# Editing a minibinder against the ribonuclease VapC

The starting design is an 87-residue minibinder that lays two helices and their connecting loop against the bacterial ribonuclease VapC.

Target sequence: MILVDTSVLINFFRGRETAGTRYLEALISEEKPFCINEFIYQELLQGSKNEKEFSTLKSYLGEIPLYSLKLGIQSYENAAILNLKCRRKGVTIRSTVDLLIAETAIENNIPLLHDDEDFVNMARVITELKLAI

Starting binder: GPAANWTPEERAENARLRKIFRDNLEKLRFALKILNLALDLLGDDDDDDEGETEEEKRARKAKYKARLEKEKAEYERLLAELEAEEQ

This is the structural model for those sequences.
């Protein structure tokens, strides 16, 4: 099981070839499952240009396995701690959503597939965060 | 039918094989859904890629669409074969 970040899915839908989309295409070709979380779901729907695209995304995204934060309020506290750890090492994470996506991967003990340097920088500090690439 | 005369061991093996077969069908259906999603969203515009001309963007999307359609056709054939075997 692999958690697929918004950045990879957007690139895949646009036909952009990246390390992330090549990995995702290999998962599809090998018929291996992947998942998203609620924040990735919202970011994808938010990016819709019109109601037709929104409805198409909603229809398909509802069929992707959903992996969630598991610890209630403690999950958000943990994500804040991730940010503090990054800042202490000079790593700036500007997206609260990226921290929550990382926390989802950590709590579920699954790798994160991404096309975002912020996750690379975060993983250098946060050893619990496993990156698929 | 013939299943009514199976030993407990034969029933367990049959249940195991049916689970493997159904899991394979579900995986193929999932892959096909993701390919259909990409094809449905691969629209005319909304590309933010800097440095591409409209001609280069159109060529990239056409090549990508053709590849996805080839993969989709392959999965549709495999799915039909597996579903025919379930009969």
């Amino acid at each position: 099981m692999i958690l697929v970040d918004t950045s990879v899915l957007i690139n895949f839908f646009r036909g952009r070839e990246t390390a992330g989309t090549r990995y995702l295409e290999a998962l599809i070709s090998e018929e291996k499952p992947f998942c998203i979380n609620e924040f990735i779901y919202q970011e994808l729907l938010q990016g819709s240009k019109n109601e037709k695209e929104f409805s198409t995304l909603k229809s398909y995204l509802g069929e992707i396995p959903l992996y969630s934060l598991k610890l209630g309020i403690q999950s958000y506290e943990n994500a804040a701690i991730l940010n503090l750890k990054c800042r202490r090492k000079g790593v700036t994470i500007r997206s609260t959503v990226d921290l929550l996506i990382a926390e989802t991967a950590i709590e579920n003990n699954i790798p994160l597939l991404h096309d975002d340097e912020d996750f690379v920088n975060m993983a250098r500090v946060i050893t619990e965060l496993k990156l698929a690439i | 039918g013939p299943a009514a005369n199976w030993t407990p061991e034969e029933r367990a093996e049959n249940a195991r094989l049916r689970k493997i077969f159904r899991d394979n069908l579900e995986k193929l259906r999932f892959a096909l859904k993701i390919l259909n999603l990409a094809l449905d969203l691969l629209g005319d515009d909304d590309d933010d890629d800097e440095g591409e001309t409209e001609e280069e963007k159109r060529a990239r999307k056409a090549k990508y669409k053709a590849r996805l359609e080839k993969e989709k056709a392959e999965y549709e054939r495999l799915l039909a074969e597996l579903e025919a075997e379930e009969q």

All structures and binding outcomes here come from computational prediction, not from experiments.

The binder's first helix does most of the packing. Its F30, I34, L37, A38 and L41 line a largely hydrophobic surface formed by target F12, F13, I28, F34, L57, Y60 and I64. Alongside, binder K33 makes a salt bridge with target E63, and binder D40 hydrogen-bonds to target Y60. The acidic loop reaches target R16 and K49, while the second helix hydrogen-bonds to the target's backbone through binder R60, Y64 and Y75.

Each trial edits the best binder so far, called the parent, and is compared with it.

## Trial 1: I34V, L35E and A38M

Combining I34V, L35E and A38M is predicted to be deleterious. In the parent, I34 sits among target F12, I28, F34 and I64, with L35 against target I28 and A38 against target F12. The variant cannot be placed reliably. Lost bulk, a charge beside a hydrophobic residue, or crowding could each be responsible. The parent stays.

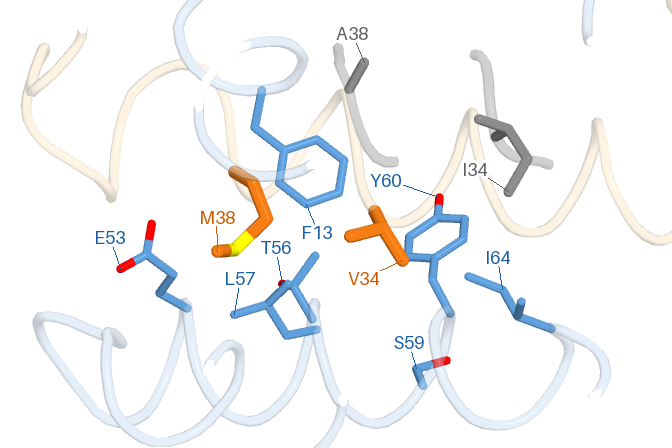
I34V and A38M laid onto the parent's pose near target F13, Y60 and I64, with old side chains gray, new ones orange and target residues blue. Here and below, any dashes link polar atoms that lie close in one sampled model; the text follows the consensus of the predictions, so the two can differ.

## Trial 2: I34V and R60S

With I34V and R60S, the design is predicted to bind worse, and its pose is uncertain. Valine takes a carbon out of the hydrophobic cluster, and serine is probably too short to keep R60's hydrogen bond to the backbone of target R14. Any relief from removing a positive charge near target R16 seems insufficient, and both edits are dropped.

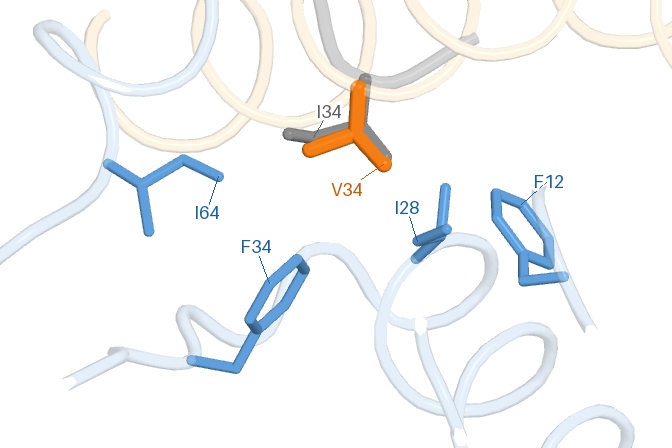
I34V beside target F12, I28, F34 and I64.

## Trial 3: L28V, L37F and Y64H

The set L28V, L37F and Y64H is computed to be unfavorable. The parent's L28 rests on target E31, and its L37 on target F13 and Y60. Binder Y64 lies against target F12 and G15 and hydrogen-bonds to the F12 backbone. With three sites changed and no dependable pose, the cause is unresolved, and the parent stands.

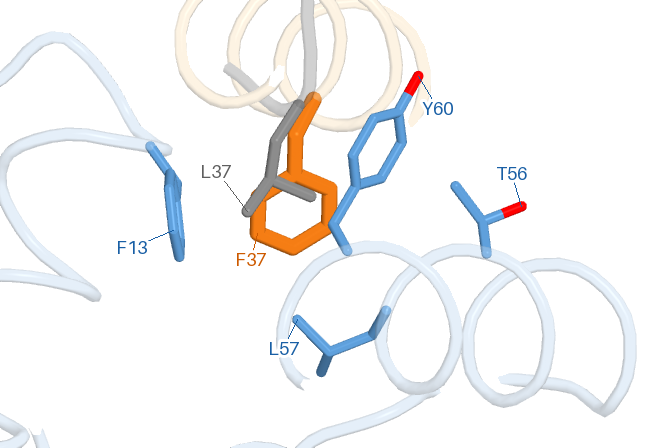
L37F with target F13, T56, L57 and Y60.

## Trial 4: L41I and Y64I

Pairing L41I with Y64I is predicted to be deleterious. Binder L41 normally fits against target F13, E53, T56 and L57, and isoleucine, branching closer to the backbone, may fit differently. At binder position 64, its side chain cannot donate a hydrogen bond. No clear pose emerges to test either explanation, and neither edit is kept.

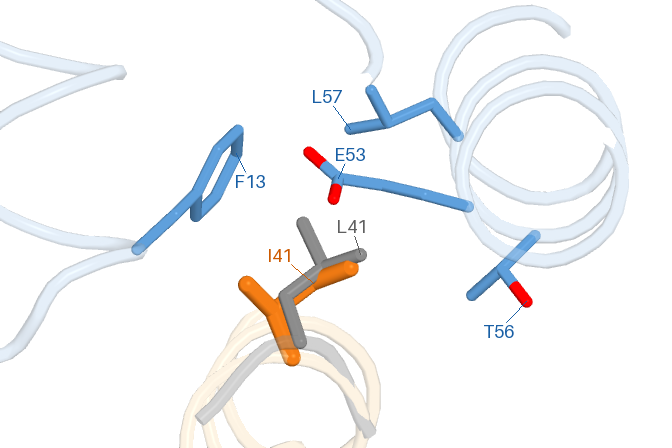
L41I among target F13, E53, T56 and L57.

## Trial 5: D48N and Y64L

The variant carrying D48N and Y64L is predicted to bind worse and is set aside. Binder D48 has no stable target contact, so suspicion falls on losing Y64's ring and its hydrogen bond to target F12. This remains an inference, since the edits come together and the variant's placement is unclear.

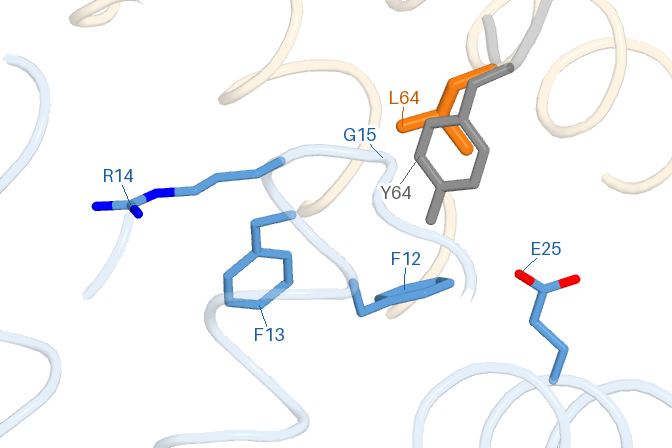
Y64L near target F12, G15 and E25.

## Trial 6: L35S and D40V

L35S with D40V is computed to be unfavorable, leaving the starting design as parent. Serine offers less hydrophobic surface to target I28, and valine cannot reproduce D40's hydrogen bond to target Y60. Either loss could matter, but the modelled complex is too uncertain to tell.

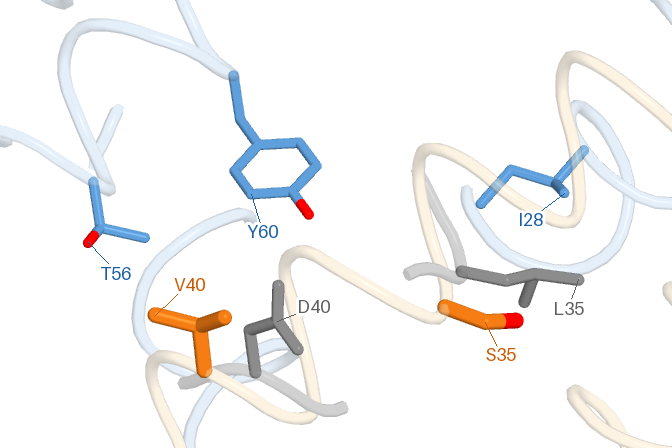
D40V and L35S with target I28, T56 and Y60.

## Trial 7: L41M

L41M alone is predicted to be beneficial. Methionine keeps leucine's contacts with target F13, E53 and L57 but gives up T56. Elsewhere, binder D47 loses its salt bridge to target R16. The contacts therefore do not explain the gain, although a flexible, unbranched chain may settle more comfortably into this patch. The variant becomes the parent.

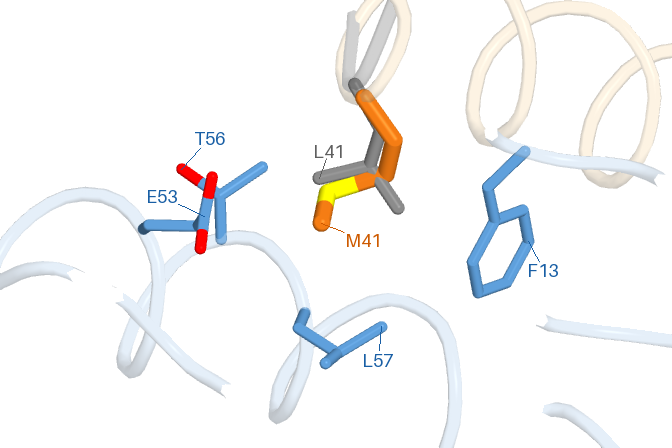
L41M against target F13, E53, T56 and L57.

## Trial 8: L37M and K61I

Adding L37M and K61I is predicted to be strongly deleterious. In the parent, L37 meets target F13 and Y60, while K61 only grazes target R14. The variant has no trustworthy pose. Methionine might disturb the packing, or isoleucine might unsettle the second helix by replacing a charged, helix-friendly residue. The pair is discarded.

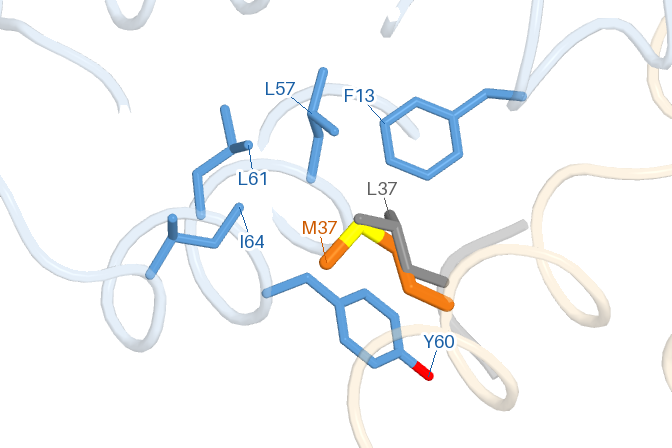
L37M near target F13, L57, Y60 and I64.

## Trial 9: F30K

With the single edit F30K, the design is predicted to bind far worse. The parent's ring covers target F34, I64 and P65, whereas the lysine variant finds no convincing placement. These nonpolar side chains offer nothing to compensate a buried charge, which plausibly explains the loss. Binder F30 stays.

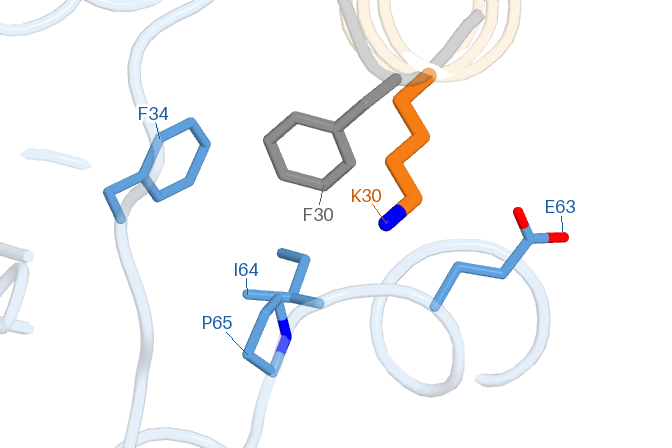
F30K facing target F34, E63, I64 and P65.

## Trial 10: F30Y and A38F

F30Y together with A38F is computed to be highly unfavorable. Tyrosine keeps the ring but brings a hydroxyl toward the same nonpolar patch. Phenylalanine needs much more room than binder A38, which already touches target F12. Crowding is a reasonable guess, though there is no reliable pose to confirm it. The parent is unchanged.

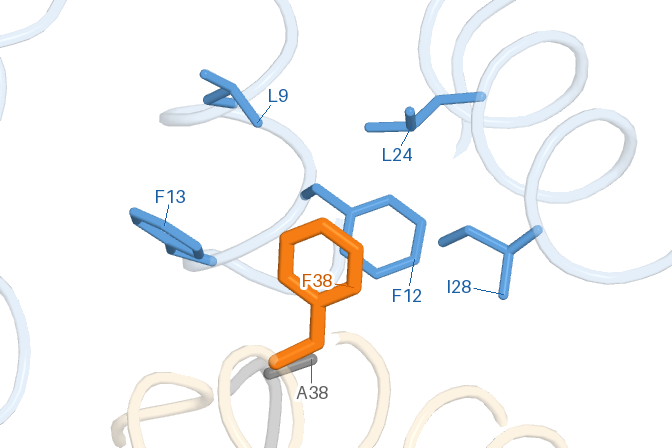
A38F near target L9, F12, F13, L24 and I28.

## Trial 11: L37M and D48P

L37M, now paired with D48P, is predicted to be beneficial, and both edits carry forward. Methionine retains target F13 and Y60 and also reaches target I64. Proline gives up D48's glancing contact with target R16, but neighboring binder D49 now forms a salt bridge there, perhaps because proline reshapes the loop. Binder N36 also gains a backbone hydrogen bond with target Y60.

Neither edit can take sole credit, but the contrast with trial 8 points toward K61I as the earlier problem.

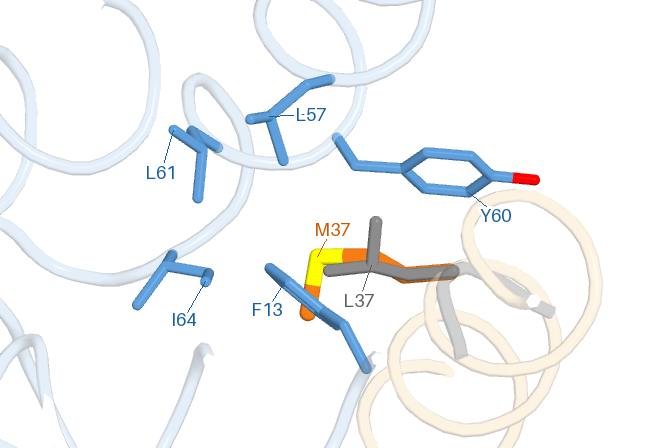
L37M with target F13, Y60, L61 and I64.

## Trial 12: M37F, M41I and Y64H

The combination M37F, M41I and Y64H is predicted to bind far worse and is not kept. Both parent methionines touch target F13, and a rigid ring and a branched chain may follow that surface poorly. Histidine simultaneously alters the residue facing target F12. Without a credible pose, their effects cannot be separated.

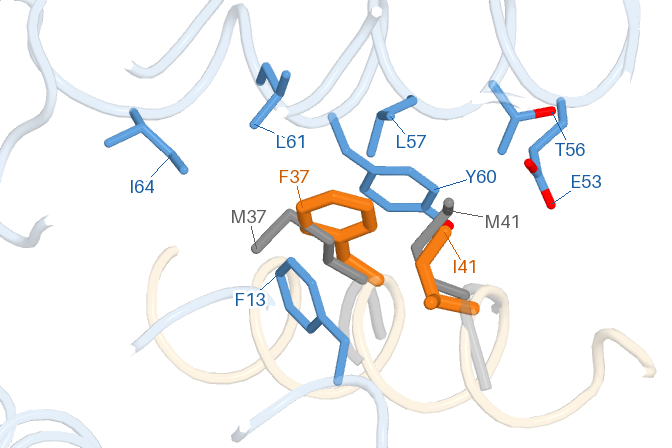
M37F and M41I beside target F13, E53, L57 and Y60.

## Trial 13: K33R and Y75L

K33R with Y75L is computed to be favorable, giving a new parent. Arginine preserves the salt bridge to target E63. Leucine loses tyrosine's hydrogen bond to the backbone of target I28 and only brushes target I28 and E31. Meanwhile, binder F30 picks up target P33, and binder M37 loses target I64. Arginine's broad charged group may suit the glutamate better, but these contacts give no clear explanation.

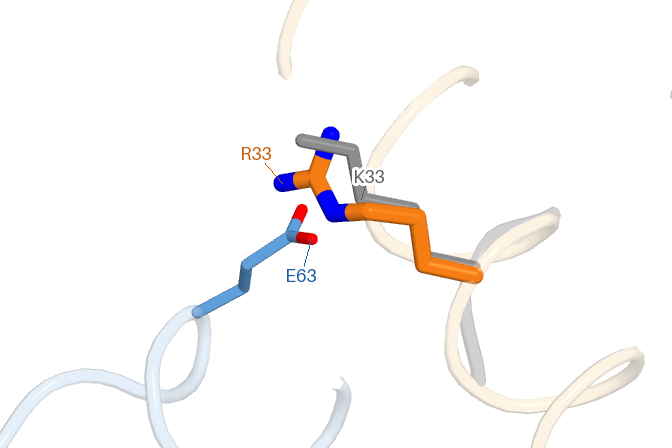
K33R opposite target E63.

## Trial 14: R33K, M37L and M41L

Restoring three starting residues through R33K, M37L and M41L is predicted to be deleterious. Lysine still pairs with target E63, and both leucines contact target F13 and L57. Elsewhere, packing is lost between binder F30 and target P33, binder I34 and target F12, and binder D40 and target Y60, although binder L68 gains target F12. The longer side chains may seat the helix better, and the parent keeps them.

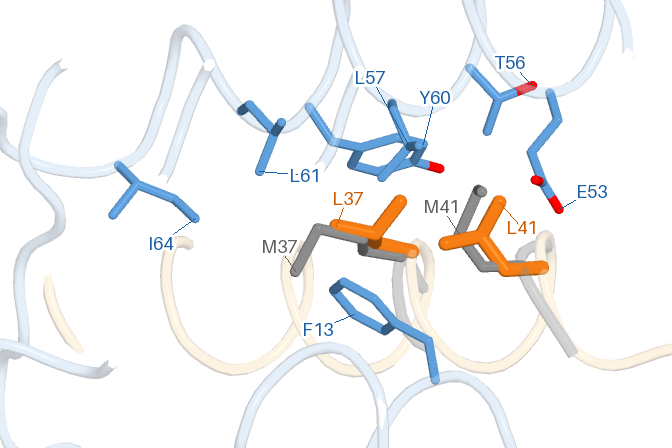
M37L and M41L along target F13, E53, L57 and Y60.

## Trial 15: M37R and Y64K

M37R plus Y64K is computed to be strongly unfavorable and is dropped. The parent's residues lie against aromatic side chains: M37 against target F13 and Y60, and Y64 against target F12. The variant's pose is unresolved, but burying positive charges here, near target R14 and R16, is likely to be costly.

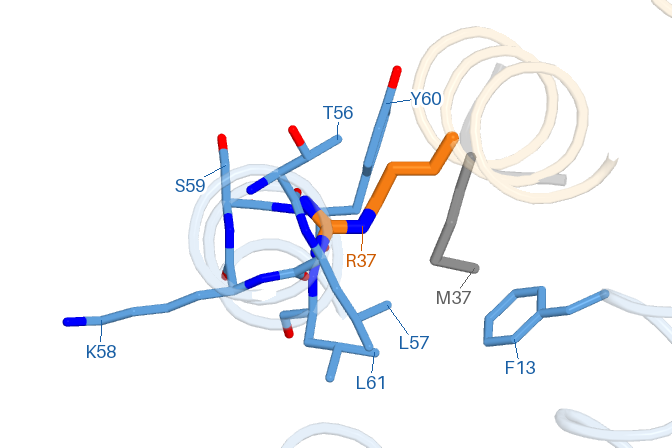
M37R laid onto the parent's pose near target F13, L57 and Y60.

## Trial 16: I20E, L32I and Y64H

With I20E, L32I and Y64H, the design is predicted to bind better, and all three are kept. Binder positions 20 and 32 make no lasting target contact before or after. Histidine, also a ring that can donate a hydrogen bond, preserves the bond to the backbone of target F12 and the packing against target F12 and G15. Binder L68 gains target F12 as binder I34 loses it, and binder F30 releases target P33.

The gain cannot be assigned to one edit. Still, histidine is tolerated here, which casts suspicion on its partners in trials 3 and 12, both of which put phenylalanine at binder position 37.

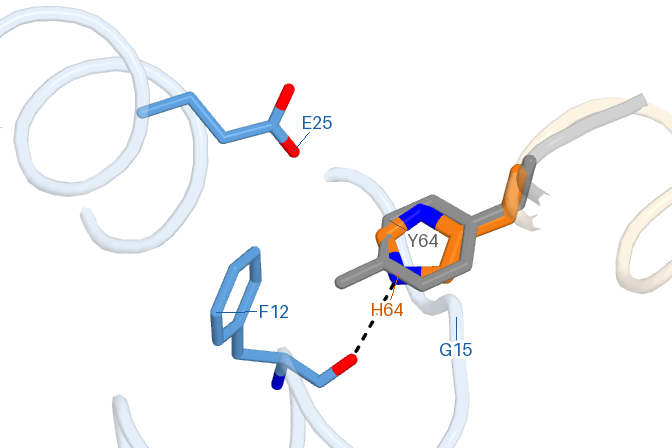
Y64H beside target F12, G15 and E25.

## The resulting design

The best design comes from trial 16 and is predicted to bind far better than the start, with a confidently modelled interface. It carries I20E, L32I, K33R, L37M, L41M, D48P, Y64H and Y75L.

Final binder: GPAANWTPEERAENARLRKEFRDNLEKLRFAIRILNMALDMLGDDDDPDEGETEEEKRARKAKHKARLEKEKAELERLLAELEAEEQ

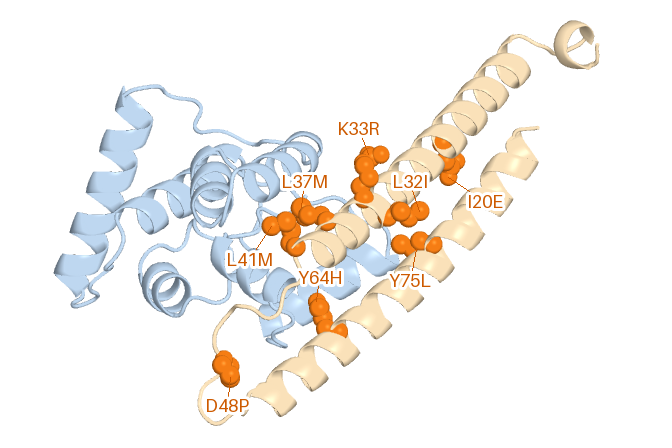
The final complex, with the target pale blue, the binder pale orange and side chains that differ from the start as orange spheres.

## What this target wants from a binder

The predictions favor a hydrophobic stripe along the binder's first helix: phenylalanine at 30 against target F34, I64 and P65, and flexible methionines at 37 and 41 around target F13 and L57. Single edits support the choices at 30 and 41. Keeping binder I34, L35 and the small A38 also looks prudent, though that evidence comes from combined edits.

Around the stripe, the favored designs pair binder R33 with target E63, binder D40 with target Y60, and an acidic loop with target R16 and K49. On the second helix, binder R60 and a hydrogen-bonding ring at 64, histidine or tyrosine, engage the target's backbone.

The predictions argue most directly against lysine at binder position 30. More tentatively, they disfavor arginine or phenylalanine at 37, bulk at 38, isoleucine at 41 or 61, and side chains without a ring at 64.